Substitutions in an antibody Fv against a DUF2147 protein

The target is a DUF2147 domain-containing protein from Bacteroidota.

Target sequence: MKHLFFAVTILLVSANTFAQKFAPEQIIGVWKSEDYKIEFFKDGDSYAAKLLWSKDMFEADGKTSKKDDNNPDESLRDRPRQGITHITGLVYDDGEYLNGKLYSVQDGNTYGFKAELNEVDKLETRGYKGVPMLGKTVHWTRVP

Starting heavy (HC) and light (LC) variable domains, each numbered sequentially: VH: QVQLQESGAELVRPGASVKLSCKASGYTFPVALMNWVKQRPGQGLEWIGNILTENGDTNYNQKFKDKATLTVDKSSNTAYIQLSSPTSEDSAVYYCTRLEYDNEYWGQGTTLTVSA VL: DIQLTQSPALMSASPGEKVTMTCSASSSRYYLYWYQQKPRSSPKPWIYLTSVLESGVPARFSGSGSGTSYSLTISSMEAEDAATYYCQQTKSTRWTFGGGTKLELK

Backbone model:
Amino acid sequence: MKHLFFAVTILLVSANTFAQKFAPEQIIGVWKSEDYKIEFFKDGDSYAAKLLWSKDMFEADGKTSKKDDNNPDESLRDRPRQGITHITGLVYDDGEYLNGKLYSVQDGNTYGFKAELNEVDKLETRGYKGVPMLGKTVHWTRVP
Amino acid sequence: QVQLQESGAELVRPGASVKLSCKASGYTFPVALMNWVKQRPGQGLEWIGNILTENGDTNYNQKFKDKATLTVDKSSNTAYIQLSSPTSEDSAVYYCTRLEYDNEYWGQGTTLTVSA
Amino acid sequence: DIQLTQSPALMSASPGEKVTMTCSASSSRYYLYWYQQKPRSSPKPWIYLTSVLESGVPARFSGSGSGTSYSLTISSMEAEDAATYYCQQTKSTRWTFGGGTKLELK
């Protein structure tokens, strides 16, 4: 009884002492938030994401994607918002995805972007210009 | 959009404390980070520090921690820098900047001259 | 503390020449920022997030780099590009500026 309890206690303590760091490729796949659905994929040595859906993405017919009409590059304004690669350049470093850029179809601005997996199915991202403290955080769940 | 109105040029004697102001007007976002930057004649840019308008939290460049005091008056949307015991080394243009979530604004600069 | 070293301190270029100036960081960065300053004027934000041009910046400008090595390039010099350019980094809201590169029209 005493030795069994100590062995179980040691195993539980050992399991509790390991830091959770997820493999870099665990960000790959489809993620949703309240207002967005995106798909992360590997792009060379970095990670990128496509915009699959957003709350206000469609024209009144509910099927035609709105155009990227706020884009500062006039040649891109006629493209549909759906399917653009709007997140680029994320580099995995010790449990974080850093150095990213987020293009927002809502305002046409480009923001700095970083991400972190809190669980295999929970992702936290932050978009910011200048400093992260002034930025906005989004919480995501994995779409199976 | 946002305009920064800085106090006018100052001429002070060594040791006489001085306080420069930077008022934000126009359509301002309530939470902002105000930075102060020093530039002596013919020299580069030196970051002095910043202050968060929401709560007054400050960060200072170690070089300026005993020289500069940053404050903000939230009701007037005005940031201040106070320079203690000025010397000729403090003669410079002082810029205020306002960093909002999506934009960065710079004032025109305030010239401070410290003369004997 | 992060140190930024700009090279060269002073350079000149004729109209139409390609201009490249560099900014070296004492430790690895993810983003670098550039400012343009003309005499008797405040610095203007010019390039942010290493490579994104601020609104109104001519397309002949570009920024690049990663880690500790960054550059600003002008594909074809114009008279109005004569100015001093500063690189800048931010870490935990704290700013560091490079020493500047003064670009003169030859």

Nothing here is measured: all structures and binding effects are computational predictions.

1. What happens to affinity when HC glutamate 100 to lysine is introduced in CDR-H3? Prediction: Affinity falls sharply. HC Glu100 only grazes target Leu134, yet with lysine the binder cannot be placed reliably. A positive charge may be unwelcome in a loop that faces target Lys129 and Lys136. The starting design is kept.

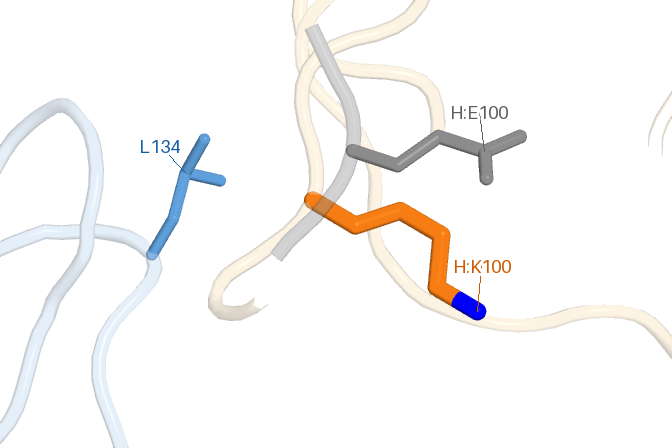
HC glutamate 100 to lysine near target Leu134, with the old side chain gray, the new one orange and target residues blue. Each close-up shows one of several predicted models, with close polar atoms joined by dashes; the description keeps to bonds found in a majority of the models.

2. What is the effect on affinity of LC glutamate 54 to serine (CDR-L2) with LC threonine 90 to serine (CDR-L3)? Prediction: Affinity decreases. Serine cannot replace the salt bridge from LC Glu54 to target Lys129, and LC Leu49 loses its backbone hydrogen bond to target Lys101. LC position 90 is marginal before and after, so the lost charge pair is the likelier cause. Neither substitution is kept.

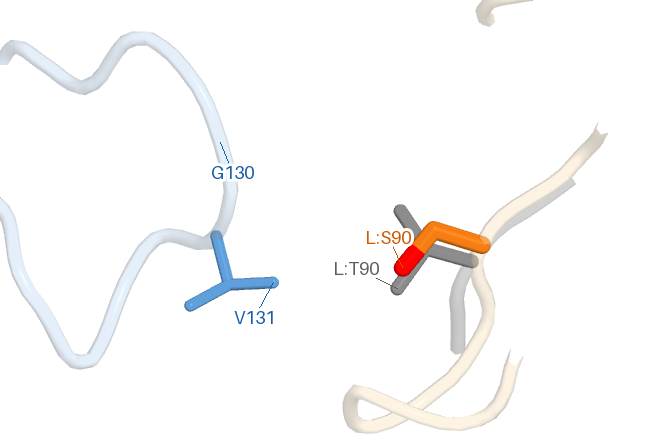
LC threonine 90 to serine beside target Gly130 and Val131.

3. Is LC tyrosine 31 to phenylalanine, in CDR-L1, beneficial, detrimental or neutral for binding? Prediction: Beneficial. The tyrosine lies against target Asn99, Gly112 and Tyr128 and hydrogen-bonds to the backbone of Gly100 and Phe113. Phenylalanine retains only the Asn99 contact, so the contacts do not explain the gain. Perhaps those bonds do not repay the cost of taking a hydroxyl out of water. This becomes the best design so far.

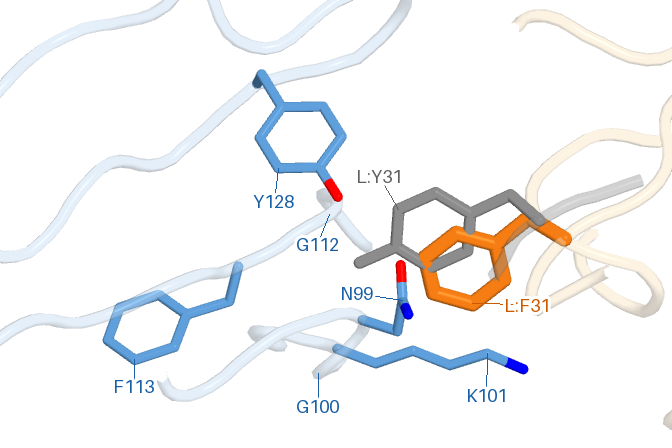
LC tyrosine 31 to phenylalanine among target Asn99, Gly100, Gly112, Phe113 and Tyr128.

4. Do HC leucine 33 to isoleucine (CDR-H1), HC tyrosine 101 to isoleucine (CDR-H3) and LC tyrosine 48 to phenylalanine (framework) improve binding? Prediction: No, they are a large step backward. HC Ile33 adds target Leu134 to its Met133 contact, and HC Ile101 adds Gly135 to Lys136. LC Phe48 stays against target Lys129 but lacks the hydroxyl that bonds to the Thr110 backbone. That loss may matter, though the round does not isolate it. All three are dropped.

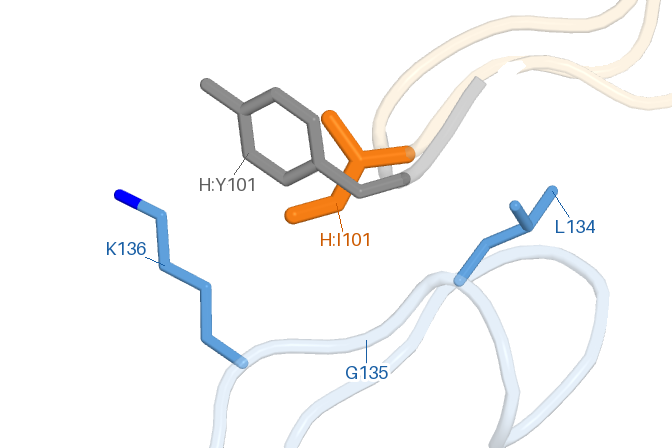
HC tyrosine 101 to isoleucine near target Leu134, Gly135 and Lys136.

5. Do HC leucine 33 to valine, LC phenylalanine 31 to leucine and LC threonine 93 to valine (CDR-L3) reduce affinity? Prediction: Yes, affinity seems to decrease. The shorter HC Val33 trades target Met133 for Leu134, while LC Val93 remains on Met133. LC Leu31 touches target Asn99 and Tyr128, but LC Leu49 loses its bond to Lys101. Poorer coverage of Met133 and the missing ring are both plausible causes. The round 3 design stands.

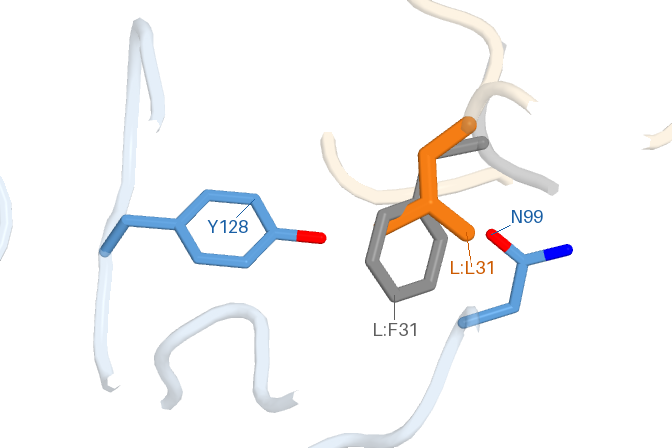
LC phenylalanine 31 to leucine by target Asn99 and Tyr128, with the old binder superimposed on the new pose.

6. Does the binder hold more strongly with HC leucine 99 to isoleucine, HC glutamate 100 to aspartate and HC tyrosine 101 to leucine, all in CDR-H3? Prediction: No, it appears to bind more weakly. HC Leu99 rests on target Val131 and Leu134, whereas isoleucine only brushes Gly130 and Leu134. HC Asp100 stays peripheral, HC Leu101 meets target Gly135 and Lys136, and HC Leu33 slips off Met133. The reshaped loop may fit this hydrophobic stretch less well, and it is not kept.

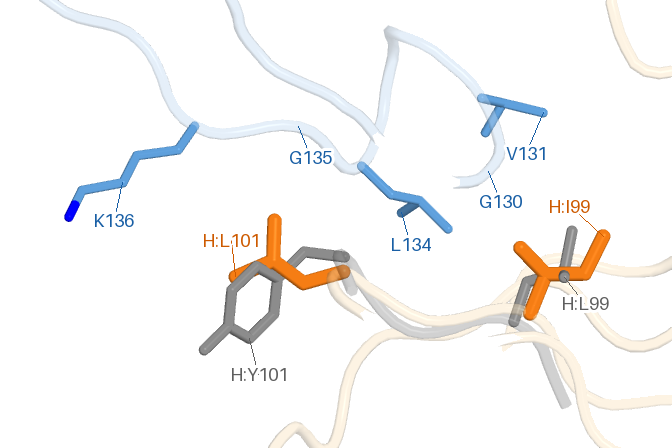
HC tyrosine 101 to leucine and HC leucine 99 to isoleucine with target Val131, Leu134 and Lys136.

7. What happens to affinity with LC threonine 90 to phenylalanine? Prediction: Affinity holds steady. The ring keeps the contact with target Val131 and adds Gly130. Elsewhere, LC Arg29 gains a salt bridge to target Asp93 while LC Tyr30 leaves Asn99. There seems to be room for bulk here but no net reward, and threonine stays.

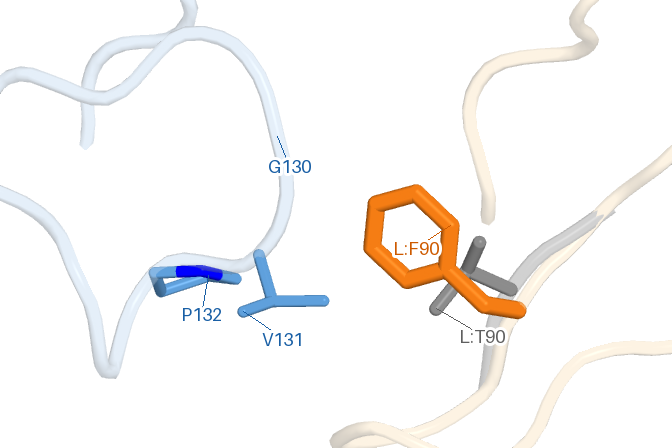
LC threonine 90 to phenylalanine near target Gly130, Val131 and Pro132.

8. How do HC leucine 52 to asparagine (CDR-H2) and LC tyrosine 30 to alanine (CDR-L1) affect affinity? Prediction: There is no discernible effect. Polar HC Asn52 gives up most of the leucine's contact with target Met133, and LC Ala30 still reaches target Asn99. Neither original side chain appears essential, but the best design so far is unchanged.

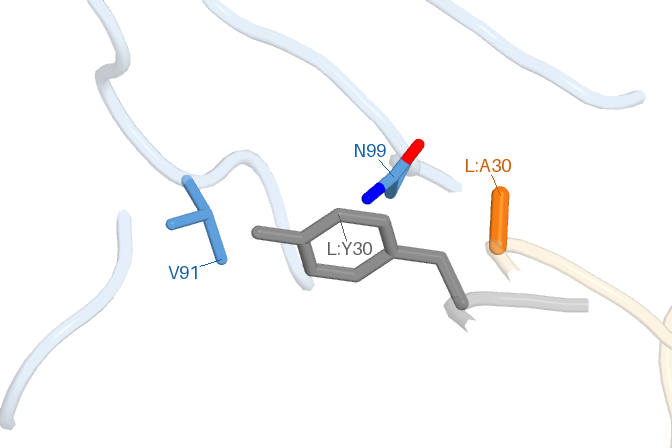
LC tyrosine 30 to alanine near target Val91 and Asn99.

9. Which label fits LC tyrosine 30 to tryptophan, LC phenylalanine 31 to tyrosine and LC leucine 49 to asparagine (CDR-L2): beneficial, detrimental or neutral? Prediction: Strongly detrimental. Beforehand, LC positions 30 and 31 meet target Asn99, and LC Leu49 lies across target Thr110, Tyr111 and Gly112. Afterward, no dependable arrangement emerges. A polar amide may cover that strand poorly, and the restored hydroxyl reverses round 3, but the blame cannot be divided. None is kept.

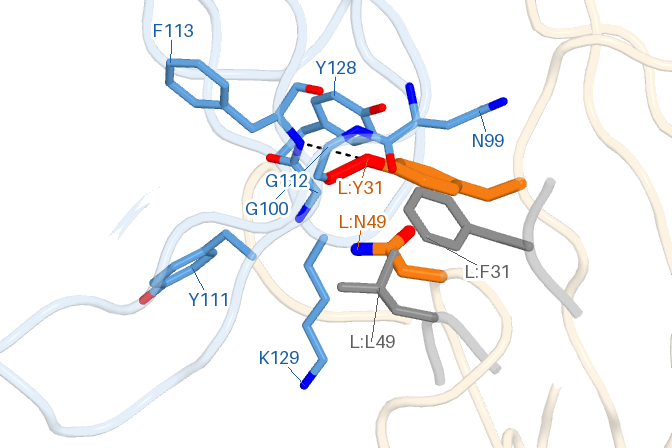
LC phenylalanine 31 to tyrosine and LC leucine 49 to asparagine with target Asn99, Tyr111, Gly112 and Tyr128.

10. Is binding improved by HC tyrosine 101 to valine, LC tyrosine 30 to asparagine and LC valine 52 to tyrosine (CDR-L2)? Prediction: No, it is a major step backward. HC Val101 touches target Leu134 through Lys136, and LC Asn30 leaves Asn99. LC Tyr52 adds target Lys101 to its Thr110 contact, but LC Leu49 and LC Ser51 both lose their hydrogen bonds to Lys101. The large ring may disturb its neighbors, and new bonds elsewhere do not compensate. All three are discarded.

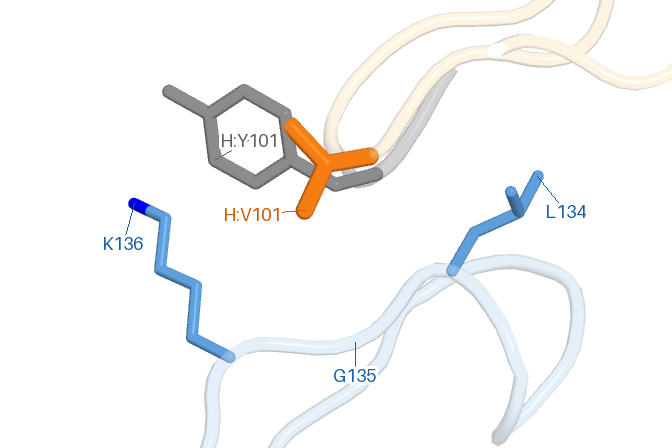
HC tyrosine 101 to valine along target Leu134, Gly135 and Lys136.

11. Do HC leucine 99 to glutamate and HC asparagine 103 to aspartate, both in CDR-H3, reduce affinity? Prediction: No, affinity seems to increase. HC Glu99 loosens the leucine's contacts with target Val131 and Leu134, but HC Asp103 turns a glancing contact with target Lys129 into a salt bridge. LC Tyr33 also gains hydrogen bonds to the backbone of target Lys129 and Gly130. Added negative charge probably suits the nearby lysines. Both substitutions carry forward.

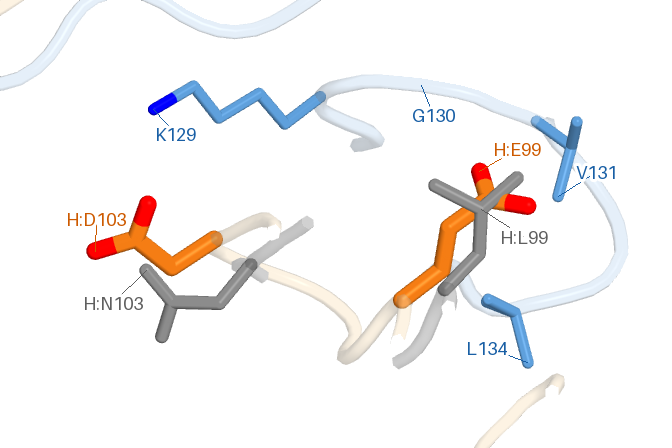
HC leucine 99 to glutamate and HC asparagine 103 to aspartate with target Lys129, Val131 and Leu134.

12. Is binding stronger with LC tyrosine 30 to arginine, LC serine 51 to aspartate (CDR-L2) and LC serine 92 to glycine (CDR-L3)? Prediction: Yes, it appears stronger. LC Asp51 replaces a hydrogen bond to target Lys101 with a salt bridge. LC Arg30 gives up the tyrosine's contacts with target Leu98 and Asn99, and LC Gly92 just brushes Val131. The charge pair is the most plausible contributor, though it is not tested alone. All three join the best design so far.

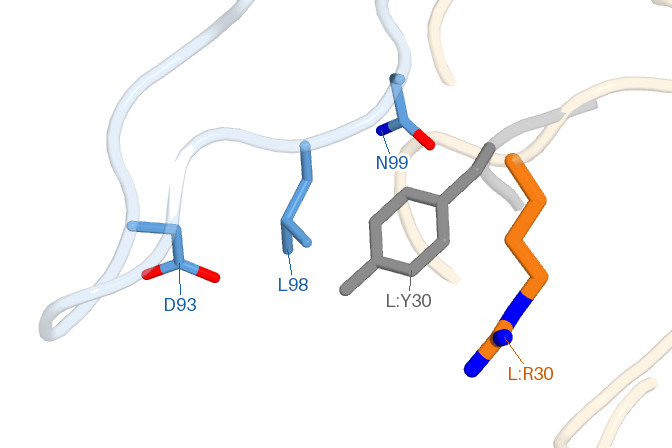
LC tyrosine 30 to arginine near target Asp93, Leu98 and Asn99.

13. What happens to affinity with HC leucine 52 to phenylalanine and LC tyrosine 33 to methionine (CDR-L1)? Prediction: Affinity holds steady. HC Phe52 sits against target Met133 as leucine does. LC Met33 cannot make the tyrosine's hydrogen bonds to the backbone of target Lys129 and Gly130, although HC Asp102 gains a backbone bond to Lys129. The tyrosine's bonds appear replaceable. Neither substitution is adopted.

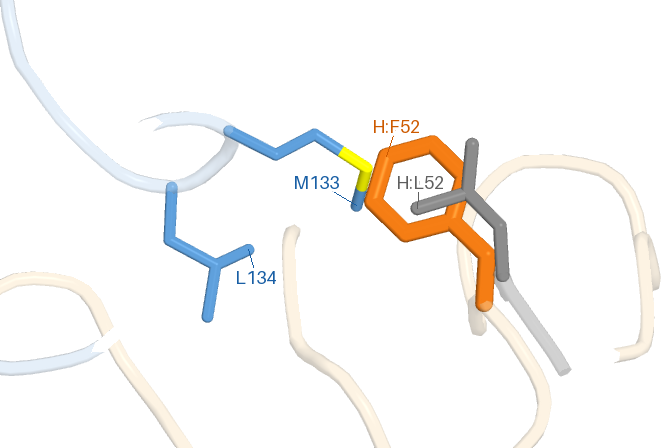
HC leucine 52 to phenylalanine beside target Met133 and Leu134.

14. What is the effect of HC aspartate 103 to asparagine, LC phenylalanine 31 to tyrosine and LC threonine 90 to isoleucine? Prediction: Affinity decreases. HC position 103, by now only grazing target Lys129, loses its charge. LC Tyr31 bonds to the target's Gly100 backbone but gives up the phenylalanine's contacts with Lys101 and Gly112. LC Ile90 shifts from target Val131 to Gly130. The result agrees with rounds 3 and 11 without singling out a cause. The round 12 design stands.

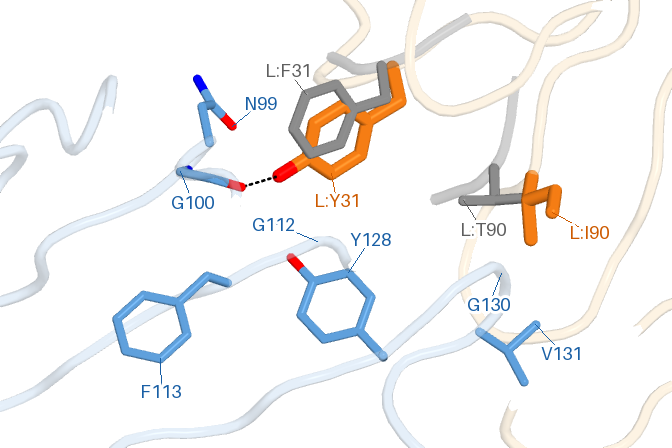
LC phenylalanine 31 to tyrosine and LC threonine 90 to isoleucine with target Asn99, Gly100, Tyr128, Gly130 and Val131.

15. Is HC leucine 33 to phenylalanine beneficial, detrimental or neutral? Prediction: Detrimental. The ring keeps target Met133 and Leu134 and adds Val131, while LC Tyr33 loses its bond to Gly130. Given rounds 4 and 5, leucine's particular shape may matter more than hydrophobic area. Leucine stays.

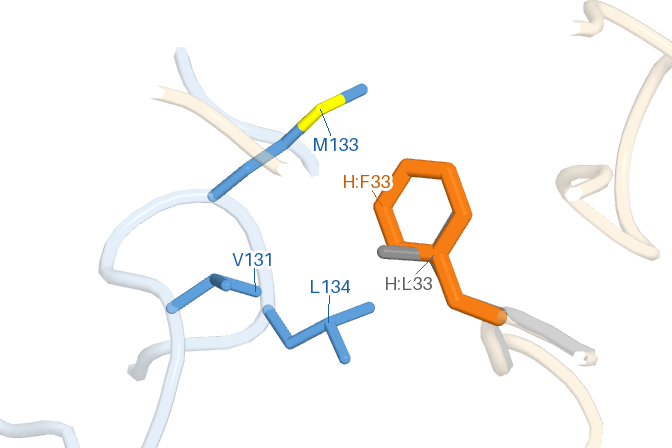
HC leucine 33 to phenylalanine by target Val131, Met133 and Leu134, with the old binder superimposed on the new pose.

16. Does LC tyrosine 48 to tryptophan improve binding? Prediction: No, it is a step backward. Tryptophan still lies against target Lys129 but, like phenylalanine in round 4, loses the hydrogen bond to the Thr110 backbone. LC Tyr33 also loses its bond to target Gly130. An aromatic ring alone seems insufficient, and tyrosine stays.

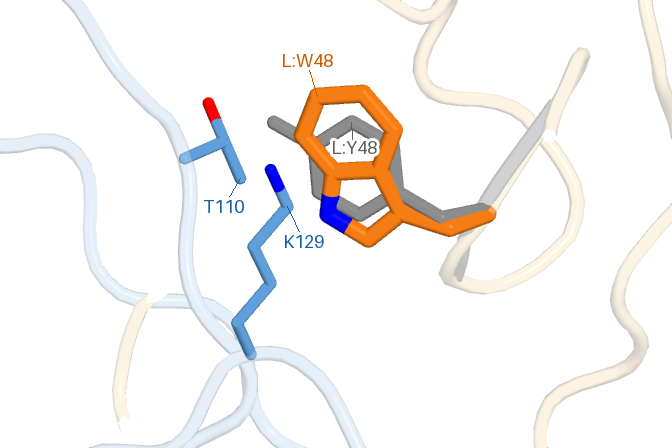
LC tyrosine 48 to tryptophan with target Thr110 and Lys129.

The best design overall comes from round 12 and is predicted to bind far better than the start, with a confidently modelled interface. It carries HC Glu99 and Asp103, and LC Arg30, Phe31, Asp51 and Gly92.

Final sequence: VH: QVQLQESGAELVRPGASVKLSCKASGYTFPVALMNWVKQRPGQGLEWIGNILTENGDTNYNQKFKDKATLTVDKSSNTAYIQLSSPTSEDSAVYYCTREEYDDEYWGQGTTLTVSA VL: DIQLTQSPALMSASPGEKVTMTCSASSSRRFLYWYQQKPRSSPKPWIYLTDVLESGVPARFSGSGSGTSYSLTISSMEAEDAATYYCQQTKGTRWTFGGGTKLELK

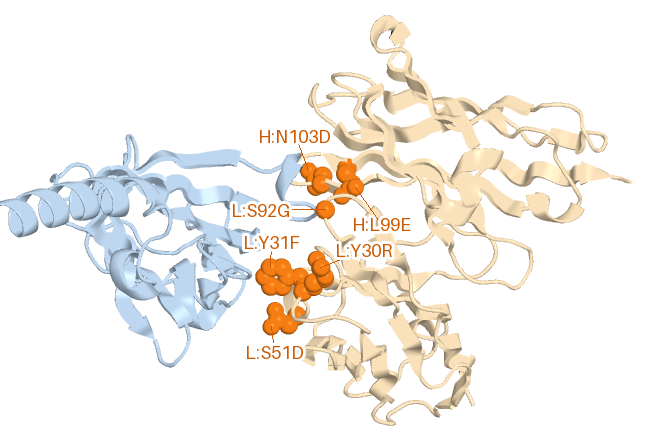
The final complex, with the target pale blue, the binder pale orange and side chains that differ from the start as orange spheres.

The predictions favor acidic partners for the target's lysines: LC Asp51 for Lys101, LC Glu54 for Lys129, and a negatively charged CDR-H3. They favor a ring without a hydroxyl at LC 31, against target Asn99, Lys101, Gly112 and Tyr128, but tyrosine at LC 48, where it bonds to the Thr110 backbone. Leucine is preferred at HC 33, on target Met133 and Leu134. Less certainly, because their replacements come only in combinations, the predictions favor keeping LC Leu49 and LC Val52 on the strand around target Thr110, and HC Tyr101 against Lys136.

HC 52 and LC 30, 33 and 90 tolerate some variation. The clearest things to avoid are lysine at HC 100, tyrosine at LC 31, phenylalanine at HC 33 and tryptophan at LC 48.